Substitutions in a minibinder against dihydrofolate reductase

Target, dihydrofolate reductase from Hyphomicrobiales: MSTLPLVAVVATAANGVIGHVGGMPWSVPSDLKRYRALTMGKPMIMGRRTLESIGRVLPGRDTIVLTRASALPFEGAILAKSPDEAVALAARAADRRGANEIVIAGGAEIYRAFLSRTTRVERTVIEAEPPGDAFFPDLAAAGFRLVAEENGAADPRDSAPTRYERWERASSPR

Starting binder, 63 residues: MSRARRRRIRELRREKRALARRSGSGPYTNQEAAYELAQSPDPEDRAIYERFDAAHRELVRLL

In silico complex, binder last:
């Protein structure tokens, strides 16, 4: 039985926003590079709306979509009808790729659905406070501890400064 | 928000979708798929990314 860690990868505004009607409220090319580096070669679990927003299955990464839909118009997407099925499919994909973790890639509903099973969070904080209708959970309240932080890469194209945070669950769930 | 600002936002969203279709990647509004074009050995793909990124940056400034 695979016990691969589930790792959330997320970009949030300083006020916790991760989504808004009409698209993401920032432009942060430095985080696109980071996102790709954190996810490449790994299976990802995401919601239907997140995949629809991206618009395609990203190359070099398996995409497991937690959805009740029987089919999606995205070549290569792997459908799962339950969180347990999503993890099982992701674990098999990780084994085939030689990956050692499963990425939780959002949106808000997906982050929440897997939060109790998530052991690490790689969070980019974008230093902006846009309006939004989707939010990332309070990690301290959920039992995570901030274990590393650093200023994000300085990129003149970024619309706001960033910080990188690593959070880890303080103890193994039992 | 002014009528001119709303019109510009609509133009930028339309341009982003058109650039996505030109890449053959299907419709998308998110930067992750567009960023894969920046990694392409094809200079046309890289040029599409640069235009997409520029349009997105202007859109964010207007929102």
């Amino acid at each position: 039985m695979s016990t691969l860690p589930l790792v959330a990868v997320v970009a949030t505004a300083a006020n916790g926003v991760i989504g808004h009607v009409g698209g993401m409220p920032w432009s942060v090319p430095s985080d696109l590079k980071r996102y790709r580096a954190l996810t490449m070669g790994k299976p990802m679990i995401m919601g239907r709306r997140t995949l629809e927003s991206i618009g395609r299955v990203l190359p070099g990464r398996d995409t497991i979509v937690l959805t009740r839909a029987s089919a999606l118009p995205f070549e290569g997407a792997i459908l799962a009808k339950s969180p347990d099925e999503a993890v099982a499919l992701a674990a098999r994909a990780a084994d085939r790729r030689g990956a050692n973790e499963i990425v939780i890639a959002g949106g808000a509903e997906i982050y929440r659905a897997f939060l109790s099973r998530t052991t690490r969070v790689e969070r980019t904080v974008i230093e902006a406070e846009p309006p939004g209708d989707a939010f990332f959970p309070d990690l301290a309240a959920a039992g995570f501890r901030l274990v590393a932080e650093e200023n994000g890469a300085a990129d003149p194209r970024d619309s706001a400064p960033t910080r990188y945070e690593r959070w880890e669950r303080a103890s193994s769930p039992r | 928000m002014s009528r001119a600002r709303r019109r510009r936002i609509r133009e930028l969203r339309r341009e982003k979708r058109a650039l996505a279709r030109r890449s053959g990647s299907g419709p998308y509004t998110n930067q992750e798929a567009a960023y894969e074009l920046a990694q392409s050995p094809d200079p046309e793909d890289r040029a599409i990314y640069e235009r997409f990124d520029a349009a997105h940056r202007e859109l964010v400034r207007l929102l």

The site combines hydrophobic surface with positive charge. Target helices supply L32, K33, Y35, R36, S53 and I54, while target loops supply G22 through S27, G55, R56, L58, P59, R61 and R157. The binder meets this surface mainly with its second and third helices and the loop leading into the second.

All structures and effects described here are computed rather than measured, and come from comparing predicted interfaces. Each round alters the running best, which at first is the starting binder.

1. R13N/V60K is predicted to be strongly unfavorable for binding. In the starting binder, V60 on the third helix rests against target P25, W26 and S27, and R13 on the first helix grazes target G22. The variant cannot be placed reliably, so its contacts are unknown. A charged lysine may suit that largely nonpolar patch poorly, but either substitution could be responsible. Both are dropped.

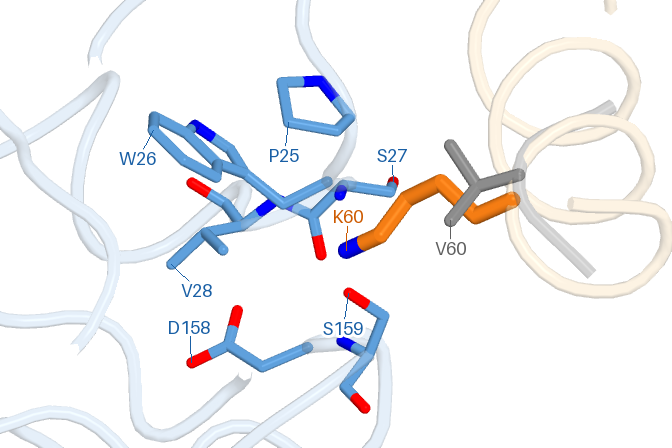
V60K laid onto the earlier design's pose, with the old side chain in gray, the new one in orange, and target residues including P25, W26 and S27 in blue. Each close-up shows one of several predicted models, with close polar atoms joined by dashes; some don't hold up in repeat predictions, and the text doesn't count them.

2. With V60W, the binder is expected to bind less avidly. The tryptophan lies against target M24 and P25, giving up the valine's contacts with W26 and S27. Hydrophobicity alone seems insufficient here: the large ring probably cannot settle where a compact side chain does. The binder keeps V60.

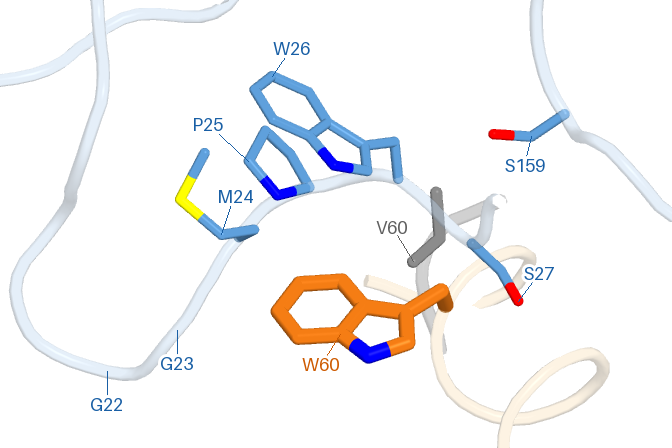
V60W beside target M24, P25, W26 and S27.

3. Swapped into the running best, E32L/R51E boosts predicted binding. Binder E32, on the second helix, lies against target L32 and Y35. Leucine keeps those neighbors and also reaches target M24 and I54. Binder position 51, on the third helix, makes no lasting contact before or after. Replacing a charge with a nonpolar side chain in hydrophobic surroundings is a plausible explanation, although this round cannot separate the two substitutions. Both are carried forward.

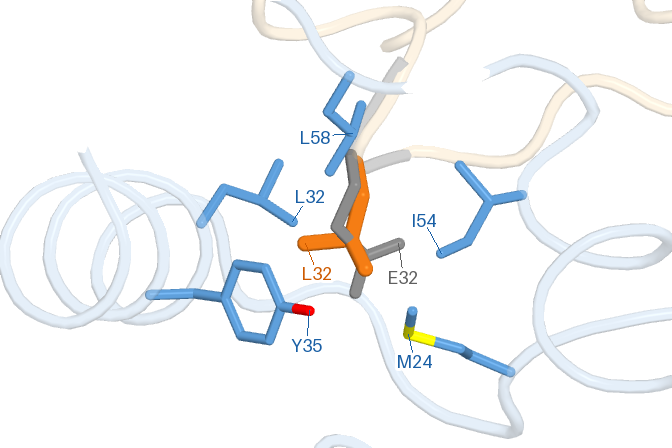
E32L among target M24, L32, Y35, I54 and L58.

4. N30K: modelled binding deteriorates sharply versus the running best. N30, in the binder's loop, nestles against target S53 and I54, and its backbone hydrogen-bonds to theirs. Lysine still touches both residues but loses the hydrogen bonds. Since any residue has a backbone, the loss suggests that asparagine helps set the shape or position of the loop. N30 stays.

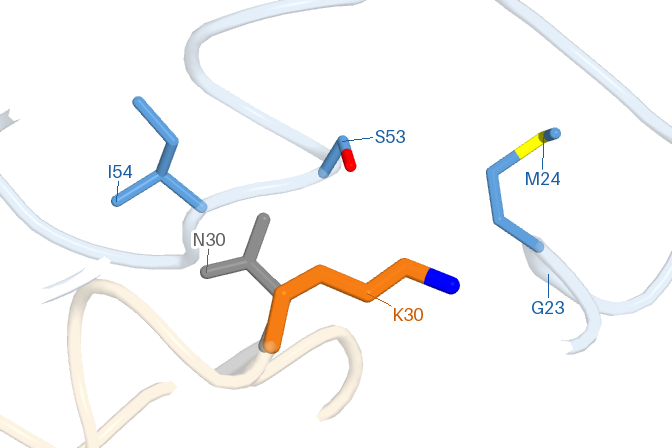
N30K beside target G23, M24, S53 and I54.

5. N30I has a strongly unfavorable computed effect. Like lysine, isoleucine remains against target S53 and I54 without the backbone hydrogen bonds. A charged and a nonpolar replacement thus fare alike, which points to a need for asparagine's small, polar shape. The running best is unchanged.

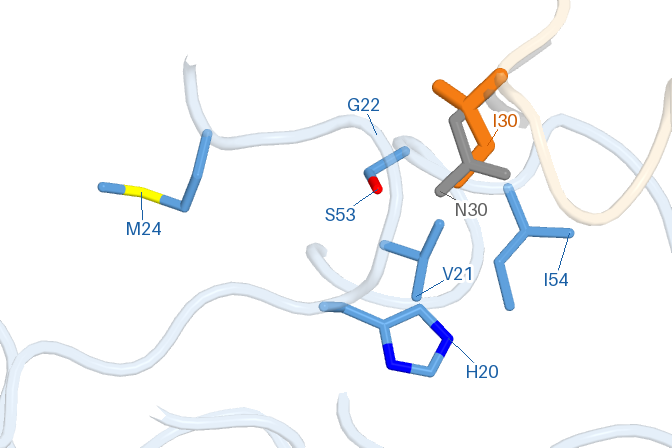
N30I with target G22, M24, S53 and I54.

6. With Y35E/E36H, the binder is predicted to bind far less avidly. On its second helix, Y35 lies across target L32, K33 and R36, while E36 forms salt bridges with target R36 and R61 and touches P59. In the variant, E35 takes over those salt bridges, and H36 hydrogen-bonds to target R56 and touches L58. The binder shifts, and its loop finds new contacts with target G22, I54 and R56 as N30 loses its backbone hydrogen bonds. The new interactions apparently do not make up for the disturbed arrangement, and neither substitution is kept.

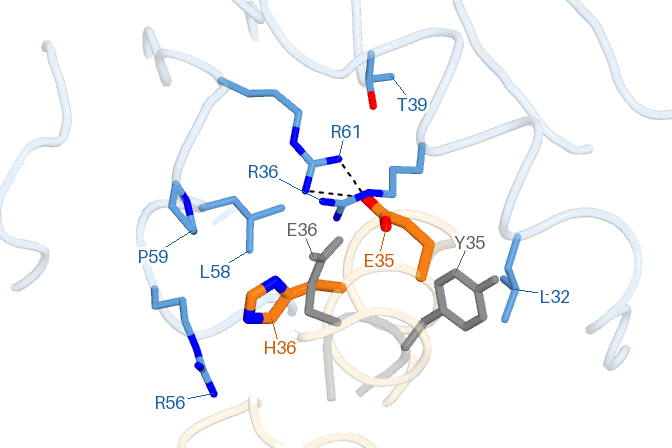
Y35E/E36H with target L32, R36, R56, L58, P59 and R61.

7. Introduced into the running best, A33K/D53Q severely impairs predicted binding. Binder A33, on the second helix, sits against target I54 and R56, and binder D53, on the third, forms a salt bridge with target R157. No dependable pose emerges for the variant. Lysine may bring crowding and repulsion near target R56, while glutamine removes a charge that pairs with R157. Either could matter, and both are discarded.

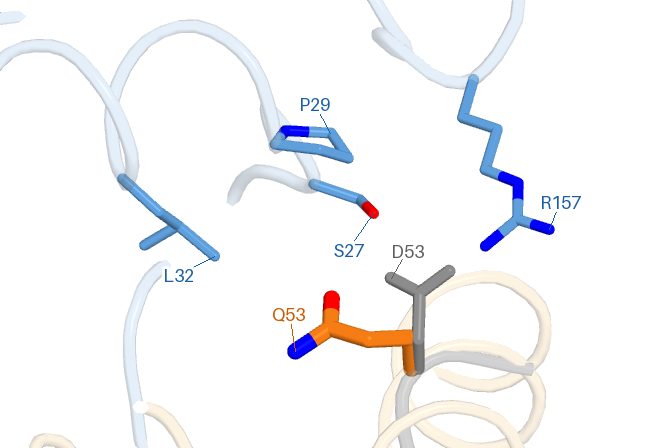
D53Q laid onto the earlier design's pose, near target S27, P29, L32 and R157.

8. E36L/R57M: computed binding falls far below the running best. Leucine cannot make the salt bridges that binder E36 forms with target R36 and R61. Methionine removes the positive charge of binder R57, on the third helix, from beside target R157, which might in principle ease repulsion. The variant's placement is too uncertain to give contacts, so the lost glutamate is only the likelier cause. The pair is dropped.

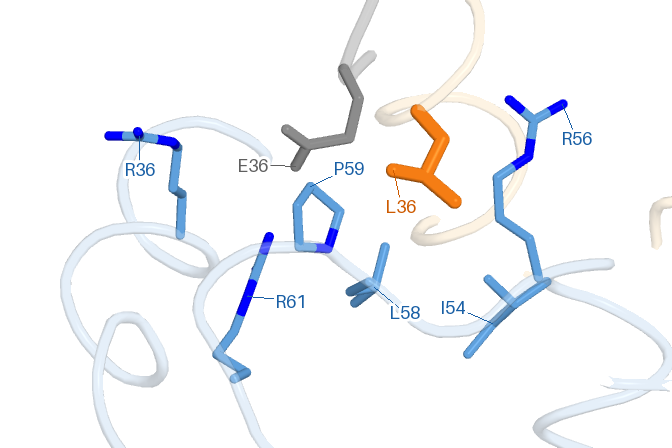
E36L with target R36, R56, P59 and R61.

9. Y35Q is strongly unfavorable for modelled binding. The binder's tyrosine spans target L32, K33 and R36, whereas glutamine reaches only L32. Binder N30 also loses its backbone hydrogen bonds to target S53 and I54. The broad ring probably covers the nonpolar stems of the lysine and arginine, and may help hold the binder in position. The tyrosine is retained.

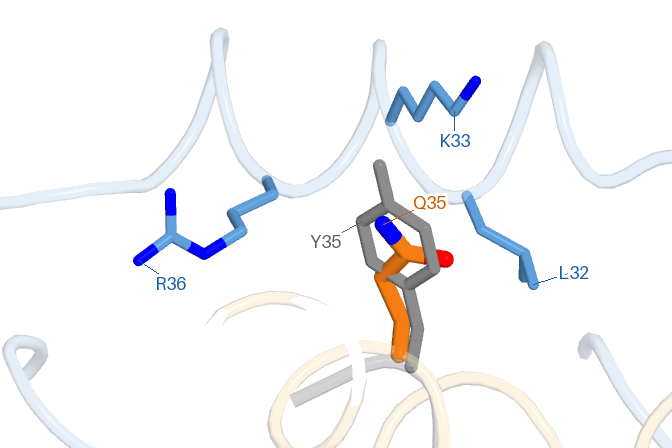
Y35Q facing target L32, K33 and R36.

10. With L32S, the binder is expected to hold the target less tightly. Its leucine fits among target M24, L32, Y35 and I54, while serine only brushes target L32, Y35 and L58. This single substitution supports the idea from round 3 that hydrophobic bulk is useful here. Leucine stays.

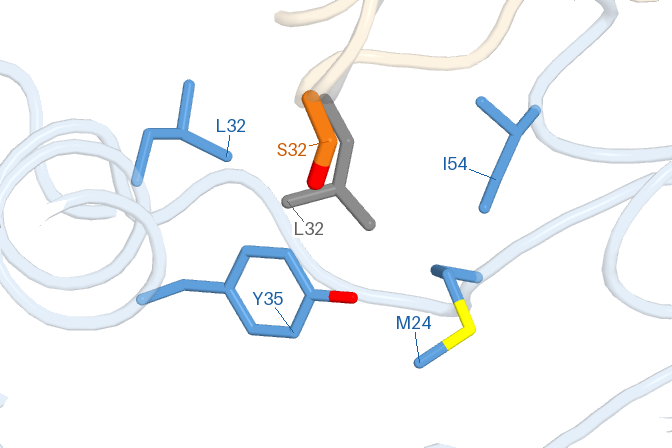
L32S among target M24, L32, Y35 and I54.

11. Placed in the running best, Q31W greatly weakens predicted binding. Binder Q31, early in the second helix, touches target M24 and L32 and hydrogen-bonds to the backbone of target W26. Tryptophan retains only the contact with target L32, perhaps because its rigid ring cannot enter the space that a slender glutamine reaches. It is not carried forward.

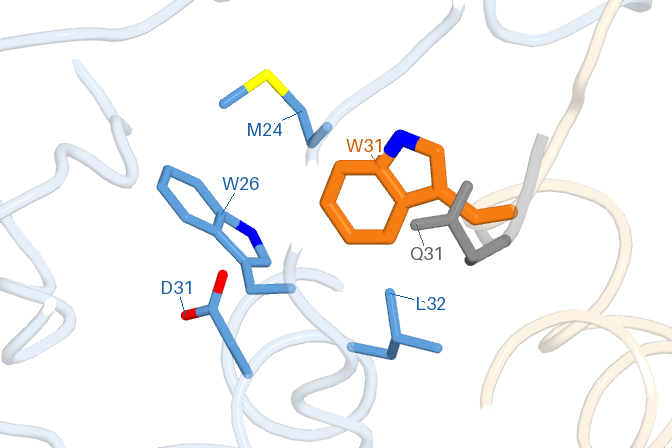
Q31W near target M24, W26, D31 and L32.

12. E50D: predicted binding improves over the running best. Binder E50, on the third helix, forms a salt bridge with target R157, but the shorter aspartate has no persistent target contact. Elsewhere, binder Y28 gains contact with target R56. Binder H56 loses its hydrogen bond to target W26, and binder N30 loses its backbone-to-backbone bonds, though it still has a hydrogen bond to target S53. These contacts do not readily explain the gain, but they suggest that the lost bonds are not indispensable. E50D joins the running best.

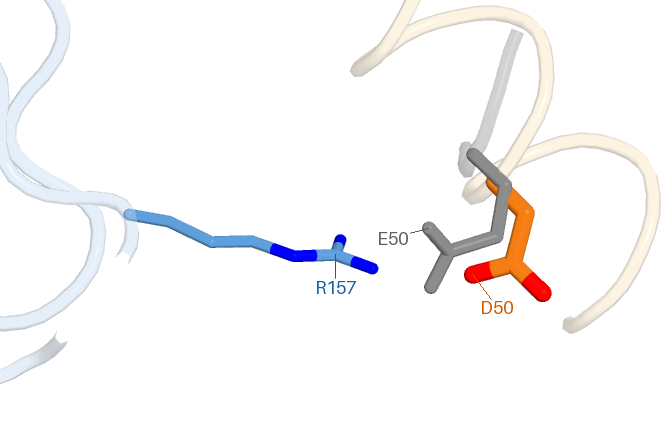
E50D with target R157.

13. S25Q/Q31L is computed to be unfavorable for binding. In the binder's loop, S25 only skims target R56, whereas Q25 lies against it and forms a hydrogen bond. Binder position 31 touches target L32 as either glutamine or leucine. Further contacts appear with target G22, L58 and R157, so the contacts leave the decline unexplained, and neither substitution can be singled out. Both are dropped.

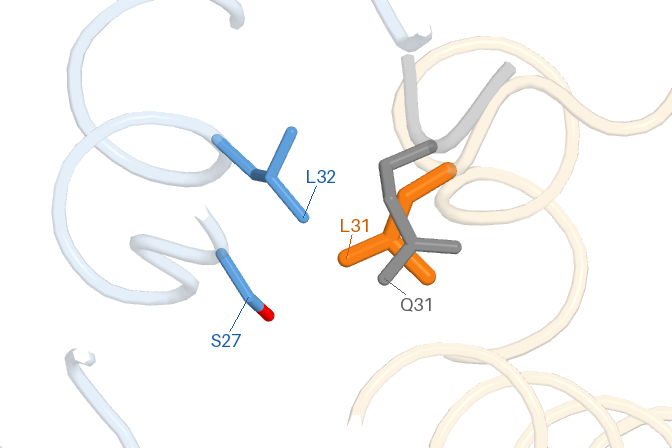
Q31L beside target S27 and L32.

14. With N30F/E36H, the binder is predicted to bind much less avidly. The pair replaces N30, which hydrogen-bonds to the backbone of target S53, and E36, the partner of target R36 and R61. The variant has no trustworthy pose. Phenylalanine may be too bulky for the loop, and a mostly neutral histidine is a poor stand-in for an acid, but their shares of the loss are unknown. The running best stands.

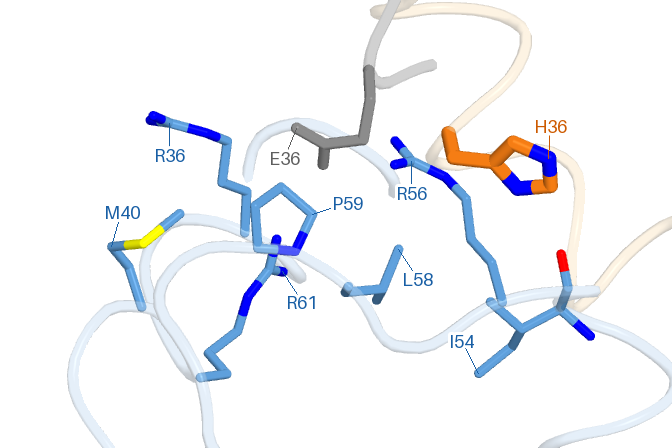
E36H with target R36, R56, P59 and R61.

15. Swapped into the running best, L32A/Y35F impairs modelled binding. The binder's leucine contacts target L32, Y35 and I54, while alanine hardly reaches target L32 and L58. Phenylalanine preserves the tyrosine's contacts with target L32, K33 and R36. Lost packing at binder position 32 is the likelier cause, in line with round 10, though a role for the missing hydroxyl cannot be excluded. Neither is kept.

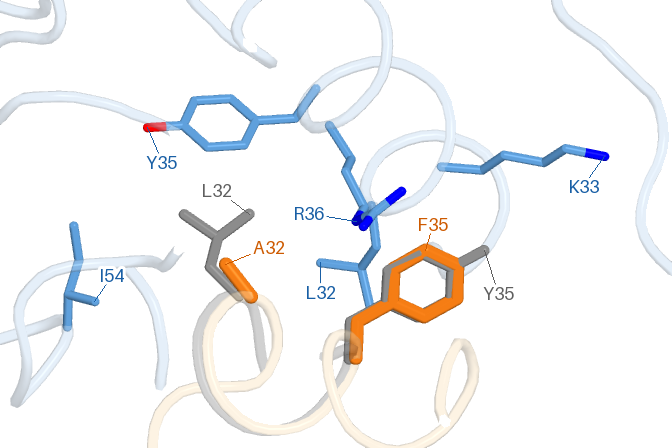
L32A/Y35F with target L32, K33, Y35, R36 and I54.

16. S25G: computed binding deteriorates greatly versus the running best. Glycine gives up the serine's faint touch on target R56, while binder H56 regains its hydrogen bond to the backbone of target W26. Such small changes do not account for so large an effect. Glycine may make the binder's loop too flexible to hold its shape. S25 is retained.

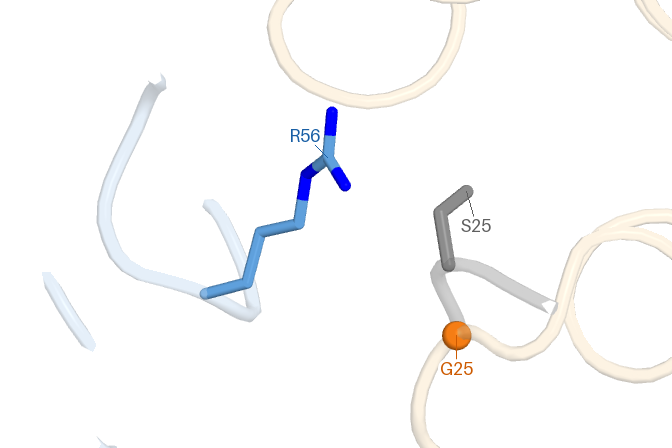
S25G beside target R56.

The best design overall carries E32L/E50D/R51E: MSRARRRRIRELRREKRALARRSGSGPYTNQLAAYELAQSPDPEDRAIYDEFDAAHRELVRLL

Its predicted binding is far better than that of the starting binder, and its interface is modelled with confidence.

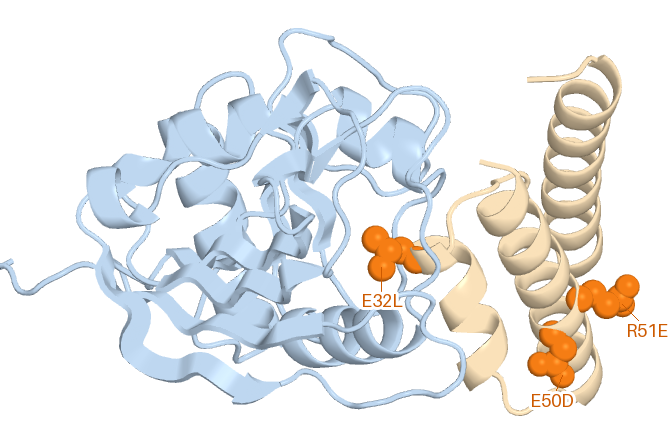
The whole final complex, with the target in pale blue, the binder in pale orange and the side chains of E32L/E50D/R51E as orange spheres.

Against this target, the predictions favor a second helix that combines hydrophobic packing with a well-placed negative charge. Binder position 32 does best with leucine against target L32, Y35 and I54, and binder position 35 with an aromatic ring across target L32, K33 and R36. Glutamine is preferred to tryptophan at binder position 31. Binder E36 pairs with target R36 and R61, and every variant replacing it fares far worse, although each also carries another substitution.

Outside that helix, the predictions favor N30 and S25 in the binder's loop, and a compact V60 against target P25 and W26. Binder D53 keeps a salt bridge to target R157, yet position 50 does better as an aspartate that makes none. They disfavor small side chains at binder position 32, lysine or isoleucine at 30, glycine at 25 and tryptophan at 60. On the weaker evidence of paired substitutions, they also disfavor lysine at binder positions 33 and 60.